Nanobody design against a Planctomycetia carrier domain-containing protein

The target was a carrier domain-containing protein from Planctomycetia.

Target sequence: MRTTDELLEALGNVVRQTFPDRDFPDSVDLDTRAFGDLGLASIDLVVLAERLDAHFGRRLPFGVFLKGLRDRGAEDLSLGDLVAFLQQHAG

Starting nanobody, numbered sequentially: EVQLVESGGGLVQAGGFLRLSCELRGSTFSRNIMAWFRQAPGKEREFVAGMDWEGNTSEFVKGRFTISRDNAKSTVYLQMSSLKPEDTAIYFCARVEGDGNKLGFGGDPYWGRGTQVTVSS

Predicted structure:
């Protein structure tokens, strides 16, 4: 089982590797927002989801995760939301 | 029934260009995320380029491949230039269903049958 810190580090690395031409903050935390802070768009989340599947070697249910956020009225997601999702499904 | 119809592939010399087309049928095109992936023999399928409903793009073959769309024709295009032998692959169109919200997309991509691109030296 991976710790929160390990997953956050892995997630940050995957984001930077996926979009090497973008200016991301030097450090990220659990409160960092995908749209508002990292400037990602919905197409970027599709790409990121595919890269995370590859990184963890399994299909992760991103559609269910995003729908859950949207159903609760969310308009963005945090890296903390993603880490919790990964803890549940990538184990 | 949702259907993706790819076309425009073929054999081309290195340094050449091609334009791939993918028409989405049986679904509302303007709310979907449309993307191109490719798979070379013996390799995993990889993302090439994509565009969401707001017109944001992600393009992984920098400076050589450009994605665009024509909503009136329900068609997404991949303009390929400066082609190299390593671009040889089956190119797949994919769509991810959306509802117009930034978080309102989900489910597995719907994959086209693919179109072969072969770049000879």
């Amino acid at each position: 089982m991976r710790t929160t810190d390990e997953l956050l580090e892995a997630l940050g690395n995957v984001v930077r590797q996926t979009f090497p031409d973008r200016d991301f903050p030097d450090s990220v935390d659990l409160d960092t927002r995908a749209f508002g802070d990292l400037g990602l768009a919905s197409i970027d989340l599709v790409v990121l989801a595919e890269r995370l599947d590859a990184h963890f070697g399994r299909r992760l249910p991103f559609g269910v995760f995003l729908k859950g956020l949207r159903d609760r009225g969310a308009e963005d997601l945090s890296l903390g939301d993603l880490v919790a999702f990964l803890q549940q499904h990538a184990g | 029934e949702v259907q993706l119809v790819e076309s425009g592939g073929g054999l081309v010399q290195a340094g050449g260009f091609l334009r791939l087309s993918c028409e989405l049928r049986g679904s509302t095109f303007s709310r979907n995320i449309m993307a191109w992936f490719r798979q070379a023999p013996g390799k995993e399928r990889e993302f090439v380029a994509g565009m969401d409903w707001e017109g944001n793009t992600s393009e992984f073959v920098k400076g050589r491949f450009t994605i665009s769309r024509d909503n009136a024709k329900s068609t997404v295009y991949l303009q390929m230039s400066s082609l190299k032998p390593e671009d040889t692959a089956i190119y797949f169109c994919a769509r991810v269903e959306g509802d117009g919200n930034k978080l309102g997309f989900g489910g597995d991509p719907y994959w086209g049958r693919g179109t072969q691109v072969t770049v000879s030296s």

All structures and binding outcomes here were predicted by a computer model, and none was measured.

The first mutant was G50→L/T57→Y/F105→L. In CDR2, G50 and T57 had only grazed target I43, while F105 in CDR3 lay against target S42, L45, V46 and L66. Predicted binding was much weaker than for the starting design, which remained the parent. No reliable pose emerged, so the cause was unclear, though crowding near target I43 was one possibility.

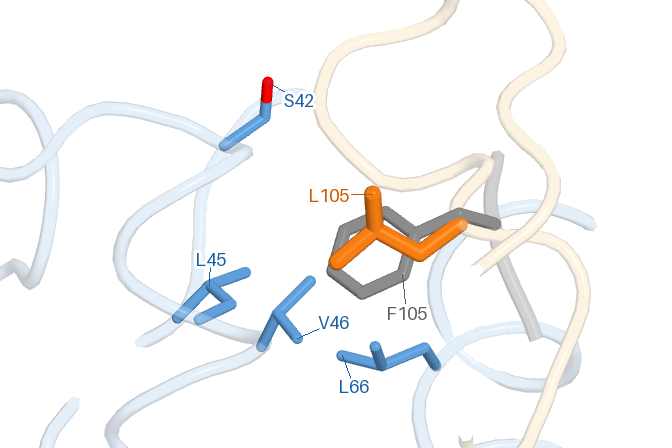
F105→L, with the old side chain in gray, the new one in orange, and target S42, L45, V46 and L66 in blue. The close-ups each come from a single predicted structure, whose polar contacts are dashed; the text follows the consensus of the predictions, so the two can differ.

N101→L/L103→I/G104→L altered CDR3, where N101 rested on target R70, G104 brushed it, and L103 contacted target F35, R70 and the A74–D76 loop. The mutant was predicted to bind more weakly. I103 kept most of that site and L104 took over contact with R70, but binder D52 lost its hydrogen bond to the target I43 backbone. Bulk replacing glycine may have strained the loop.

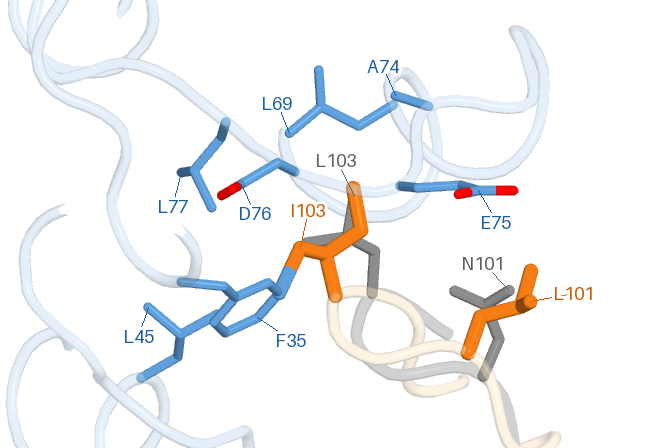
L103→I and N101→L, with target F35, L69 and A74–L77.

K102→W/F105→Y replaced the CDR3 lysine that touched target F35, along with the phenylalanine on the target's L45/V46/L66 patch. This was predicted to impair binding. W102 added contacts with target L45 and E75, but Y105 left the patch and binder D108 lost its salt bridge to target R59. Uncovering that hydrophobic surface may have outweighed the gains.

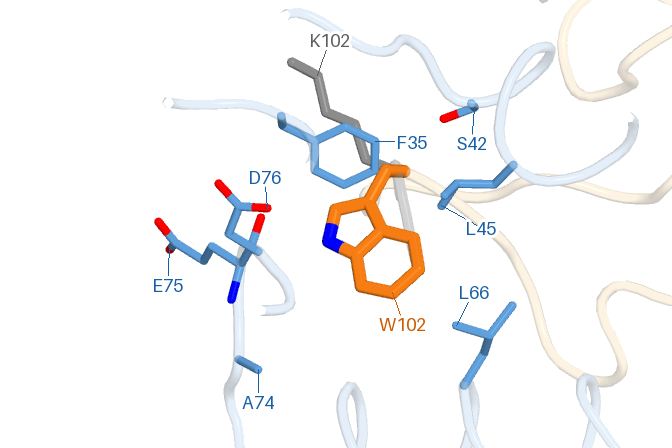
K102→W, with target F35, S42, L45 and E75.

V96→S/G104→R changed a CDR3 valine that sat on target V46 and the glycine beside target R70. Predicted binding fell sharply. The model found no dependable pose, leaving no contacts to explain the drop.

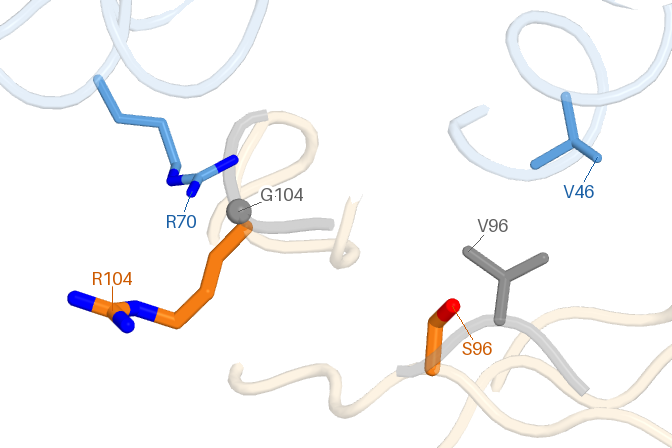
G104→R and V96→S, with target V46 and R70.

In S58→F/L103→N, the CDR2 serine had lightly touched target F19, R22, I43, D44 and V47, and the leucine had bridged target F35 and the A74 loop. The pair was predicted to be deleterious. F58 reached target F19 and N103 hydrogen-bonded to the target A74 backbone, but binder residues 102 and 103 both left F35. The polar bond probably made a poor substitute for hydrophobic packing.

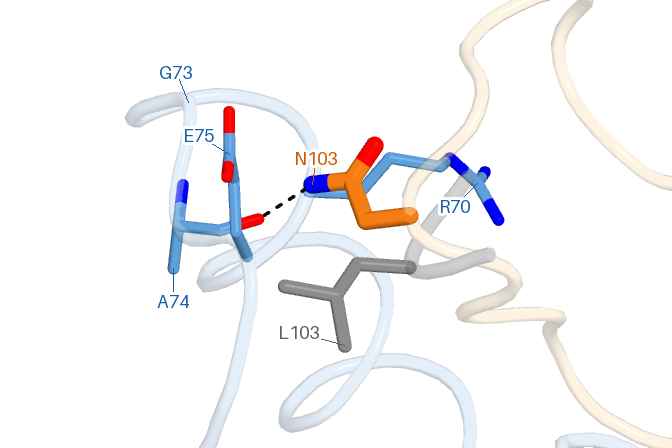
L103→N, with target R70, A74 and E75 and the old binder laid onto the new pose.

L103→G/F105→L trimmed the CDR3 side chains covering target F35 and the L45/V46/L66 patch. Predicted binding was weaker. The pose shifted: G103 made no lasting contact, L105 moved to target V46, E50 and F62, and binder D99 lost its salt bridge to target R70. The smaller residues apparently could not hold the loop in place.

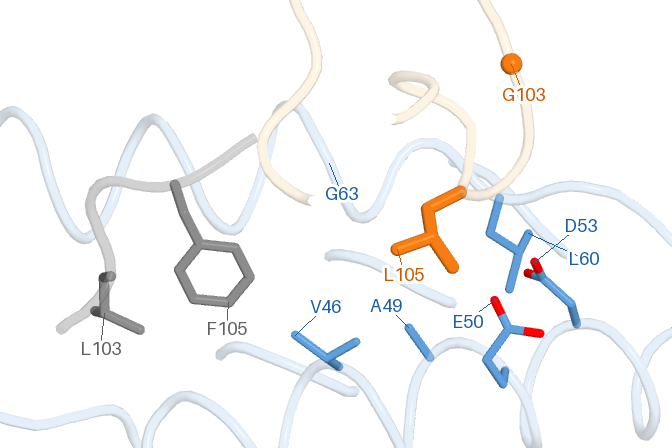
F105→L and L103→G, with target V46, A49 and E50 and the old binder laid onto the new pose.

S58→D/L103→S put a charge where the serine had skimmed target R22 and D44, and shortened the leucine on target F35. It was predicted to bind more weakly. D58 formed a salt bridge with R22, although near the like-charged D44, while S103 scarcely reached its neighbors. Lost packing at 103 was the likelier cost.

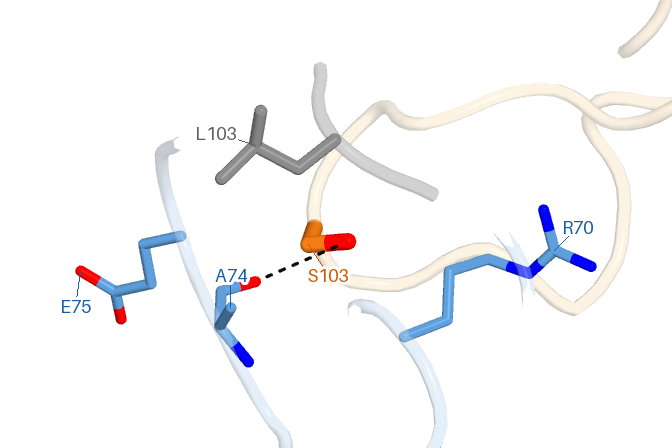
L103→S, with target R70, A74 and E75 and the old binder laid onto the new pose.

N56→S/F105→W changed the CDR2 asparagine resting on target A41 and enlarged the ring on the hydrophobic patch. The changes were predicted to impair binding. W105 covered target L45, V46, F62 and L66, but S56 hardly touched A41, and binder D52 lost its bond to target I43. Since the tryptophan stayed well packed, the trouble may have lain in CDR2.

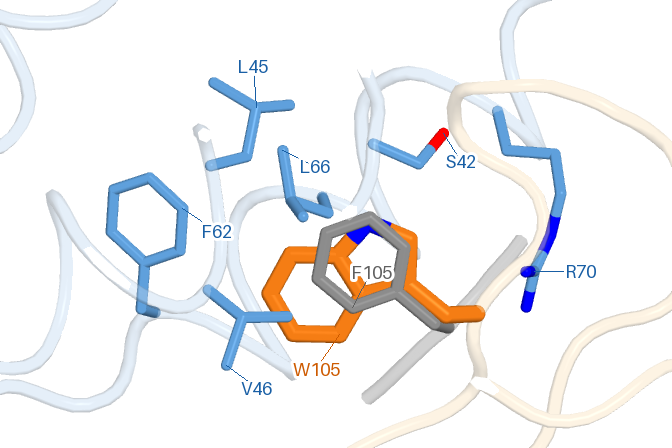
F105→W, with target L45, V46, F62 and L66.

V96→Y/K102→R/G107→Y fell entirely in CDR3. V96 had contacted target V46, K102 had touched target F35 and bonded through its backbone to target S42, and G107 had just brushed target G63. Predicted binding was much stronger, and this mutant became the parent. Y96 and R102 kept the old contacts, while Y107 packed against target A49 and F62 and hydrogen-bonded to the side chain and backbone of target E50. Tyrosine suited this mixed nonpolar and acidic surface and plausibly supplied much of the gain, though it was not tested alone.

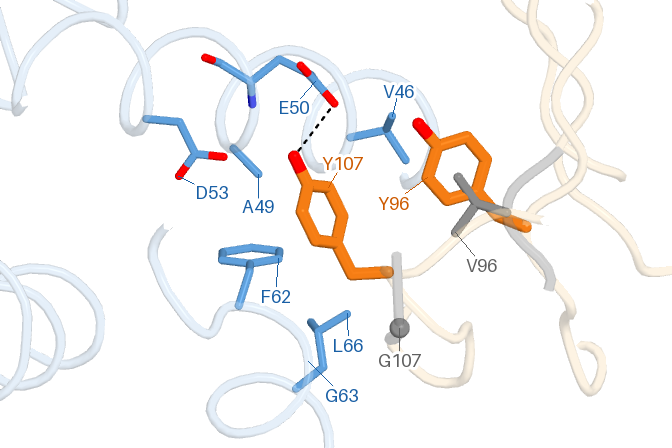
G107→Y and V96→Y, with target V46, A49, E50 and F62.

R102→I/Y107→E replaced the arginine on target F35 and the tyrosine on target A49, E50 and F62. The mutant was predicted to bind far more weakly. I102 preserved the arginine's contacts, but E107 made no stable ones. Glutamate lacked the ring and was probably repelled by target E50.

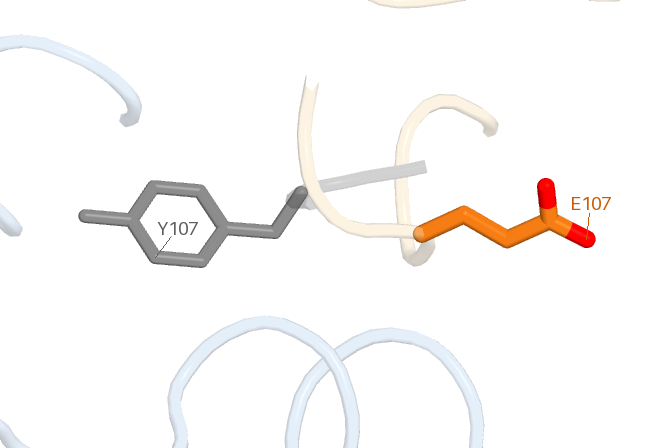
Y107→E, with the old binder laid onto the new pose and no target residue near enough to draw.

G50→A/N56→V/G104→N changed the glycines bordering target I43 and R70 and the asparagine on target A41. It was predicted to be strongly deleterious. A50 and N104 now packed on I43 and R70, respectively, but V56 drew away from A41, and binder F47 and D52 lost their packing and hydrogen bond to I43. Even a methyl group at 50 may have disturbed the fit there.

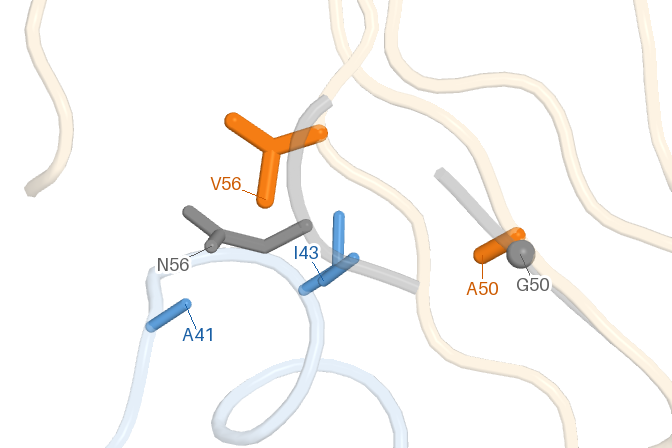
N56→V and G50→A, with target A41 and I43.

I33→Q/R102→H exchanged a CDR1 isoleucine lying on target S42 and V46, and the arginine on target F35. Predicted binding was much weaker. H102 retained its contacts, whereas Q33 left V46 and bonded to the target I43 backbone, which binder D52 released. The glutamine may have displaced D52 while giving up useful nonpolar contact.

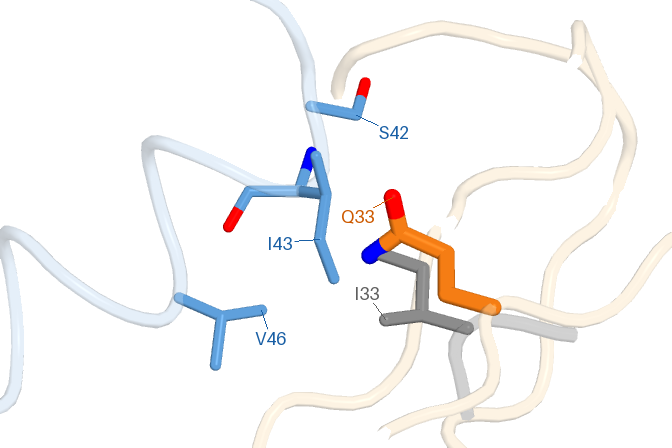
I33→Q, with target S42, I43 and V46.

N56→D/Y96→N altered the residues touching target A41 and V46, respectively. A large loss of binding was predicted. D56 stayed on A41, N96 barely reached V46, and binder F47 and D52 both came off target I43. An added negative charge near D52 might have unsettled CDR2.

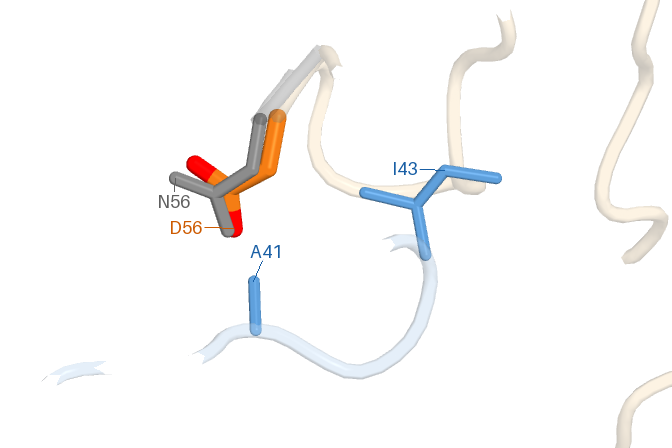
N56→D, with target A41 and I43.

S58→D/G106→S changed the serine loosely facing target F19, I43, D44 and V47, and a CDR3 glycine with no consistent target contact. The mutant was predicted to bind more tightly and was carried forward as the parent. S106 also made no steady contact, but D58 packed on V47 and again paired with target R22. With L103 intact this time, the salt bridge seemed to outweigh the nearness of D44.

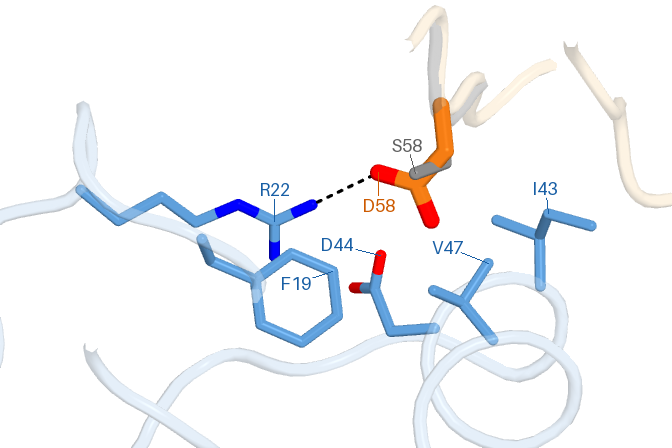
S58→D, with target F19, R22, D44 and V47.

D58→K/G104→R reversed the charge paired with target R22 and enlarged the glycine next to target R70. This was predicted to impair binding severely. K58 found target T18, F19 and V47, and R104 lay against R70, but the salt bridges from binder 58 to R22 and binder D99 to R70 disappeared. Both mutations put positive charge near a target arginine, a likely source of repulsion.

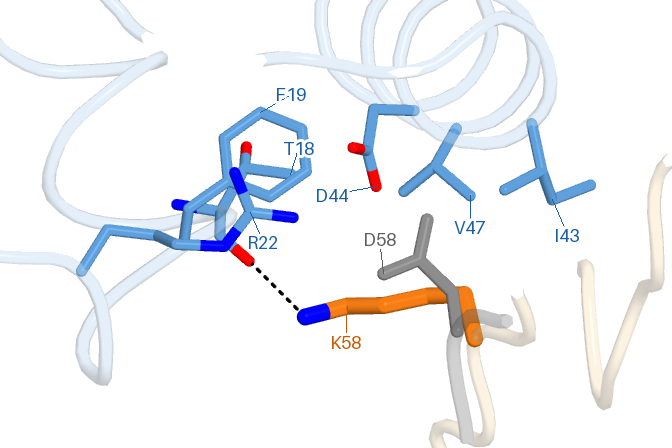
D58→K, with target T18, F19, R22 and V47.

N56→L/R102→W placed hydrophobic residues at the contacts with target A41 and F35. Predicted binding weakened greatly. W102 spread onto target L45, D76 and L77 but lost the backbone bond to target S42. L56 made little contact, and binder F47 and D52 let go of target I43. The wider packing apparently came at the expense of the fit around S42 and I43.

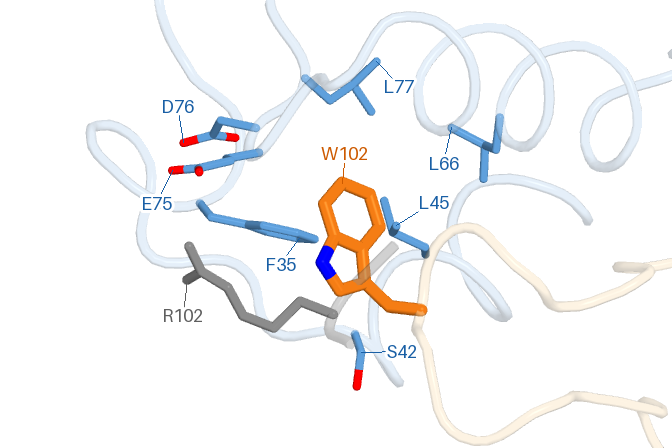
R102→W, with target F35, S42, L45, D76 and L77.

G50→Y/R102→D/F105→I changed the residues by target I43, F35 and the hydrophobic patch, respectively. It was predicted to be highly deleterious. Y50 and D102 added hydrogen bonds to target D44 and S42, but I105 left target L45, V46 and L66, and binder D52 lost its bond to I43. The new polar contacts probably could not repay those losses.

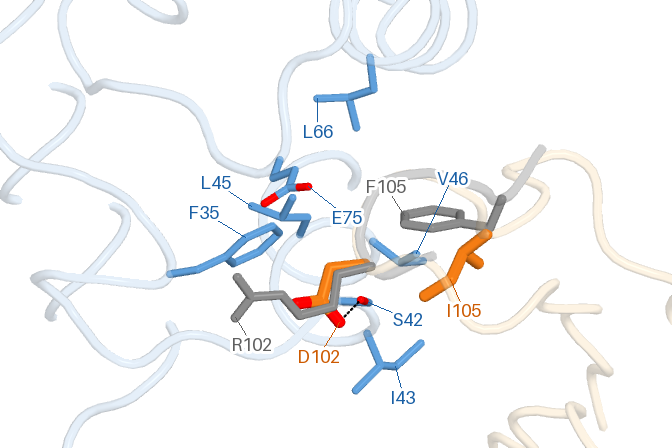
F105→I and R102→D, with target F35, S42, L45, V46 and L66.

N101→R/F105→W replaced an asparagine that no longer held any target contact and the phenylalanine on target S42, L45, V46 and L66. The pair was predicted to improve binding and became the parent. R101 made no persistent contact, while W105 kept the whole patch and added a backbone hydrogen bond to target R70, although binder D99 lost its salt bridge there. The larger ring may have filled the site better, but a longer-range effect of R101 could not be excluded.

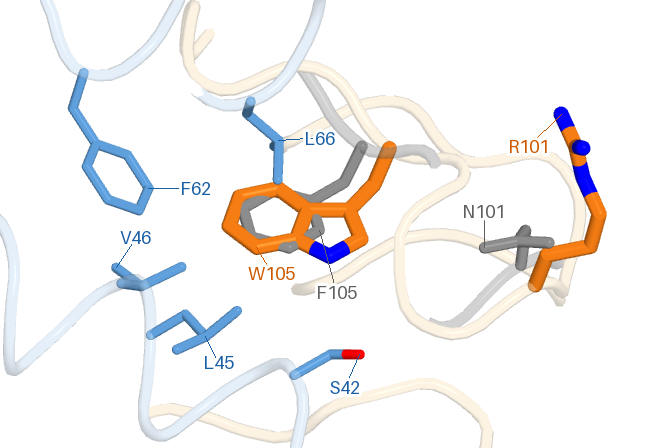
F105→W and N101→R, with target S42, L45, V46 and L66.

Y96→N/L103→M/W105→Y changed the CDR3 residues on target V46, on target F35 and the A74 loop, and on the hydrophobic patch. It was predicted to be roughly neutral, and the parent was kept. N96 and Y105 lost most of their packing, but M103 held the leucine's site and reached target L66, while binder D52 and E54 gained hydrogen bonds to target S42. These gains may have offset the losses. The result also suggested that Y96→N was not the main problem in N56→D/Y96→N.

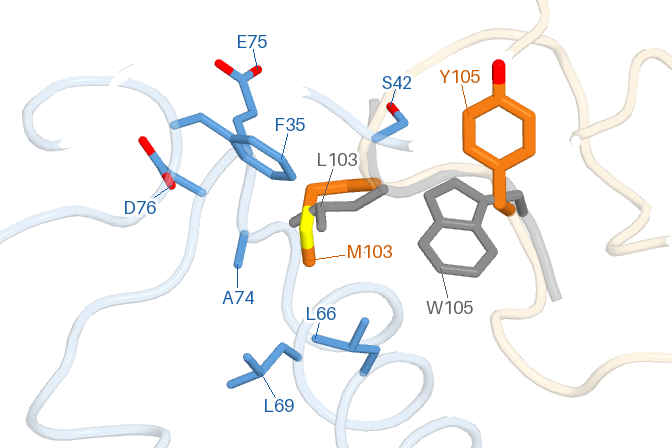
L103→M and W105→Y, with target F35, S42, L66 and A74–D76.

The best design overall carried S58→D/V96→Y/N101→R/K102→R/F105→W/G106→S/G107→Y. It had a confidently modelled interface and was predicted to bind far more tightly than the starting nanobody.

Final sequence: EVQLVESGGGLVQAGGFLRLSCELRGSTFSRNIMAWFRQAPGKEREFVAGMDWEGNTDEFVKGRFTISRDNAKSTVYLQMSSLKPEDTAIYFCARYEGDGRRLGWSYDPYWGRGTQVTVSS

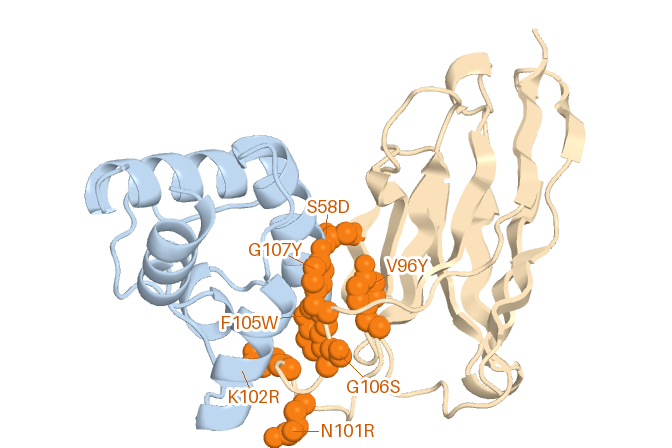
The final complex, with the target in pale blue, the binder in pale orange and the mutated side chains as orange spheres.

Overall, the predictions favored hydrophobic cover from CDR3: tryptophan or phenylalanine at 105 on target L45, V46 and L66, leucine or perhaps methionine at 103 against target F35 and the A74 loop, and tyrosine at 107 between target A49, E50 and F62. They also favored arginine or lysine at 102, with its backbone bonded to target S42, and aspartate at 58 opposite target R22. Binder I33, F47, N56 and D52 held the surface around target A41–V47, and every mutant that lost the D52 bond to the I43 backbone had weaker predicted binding. Framework F37, F60 and K62 contacted target E50, R51 and D21, respectively, but were never varied.

The predictions disfavored replacing binder G50, G104 or N56, placing small or polar residues at 103 or aliphatic ones at 105, and setting like charges against target R22, E50 or R70. Because every mutant combined several mutations, these preferences were inferred from recurring patterns.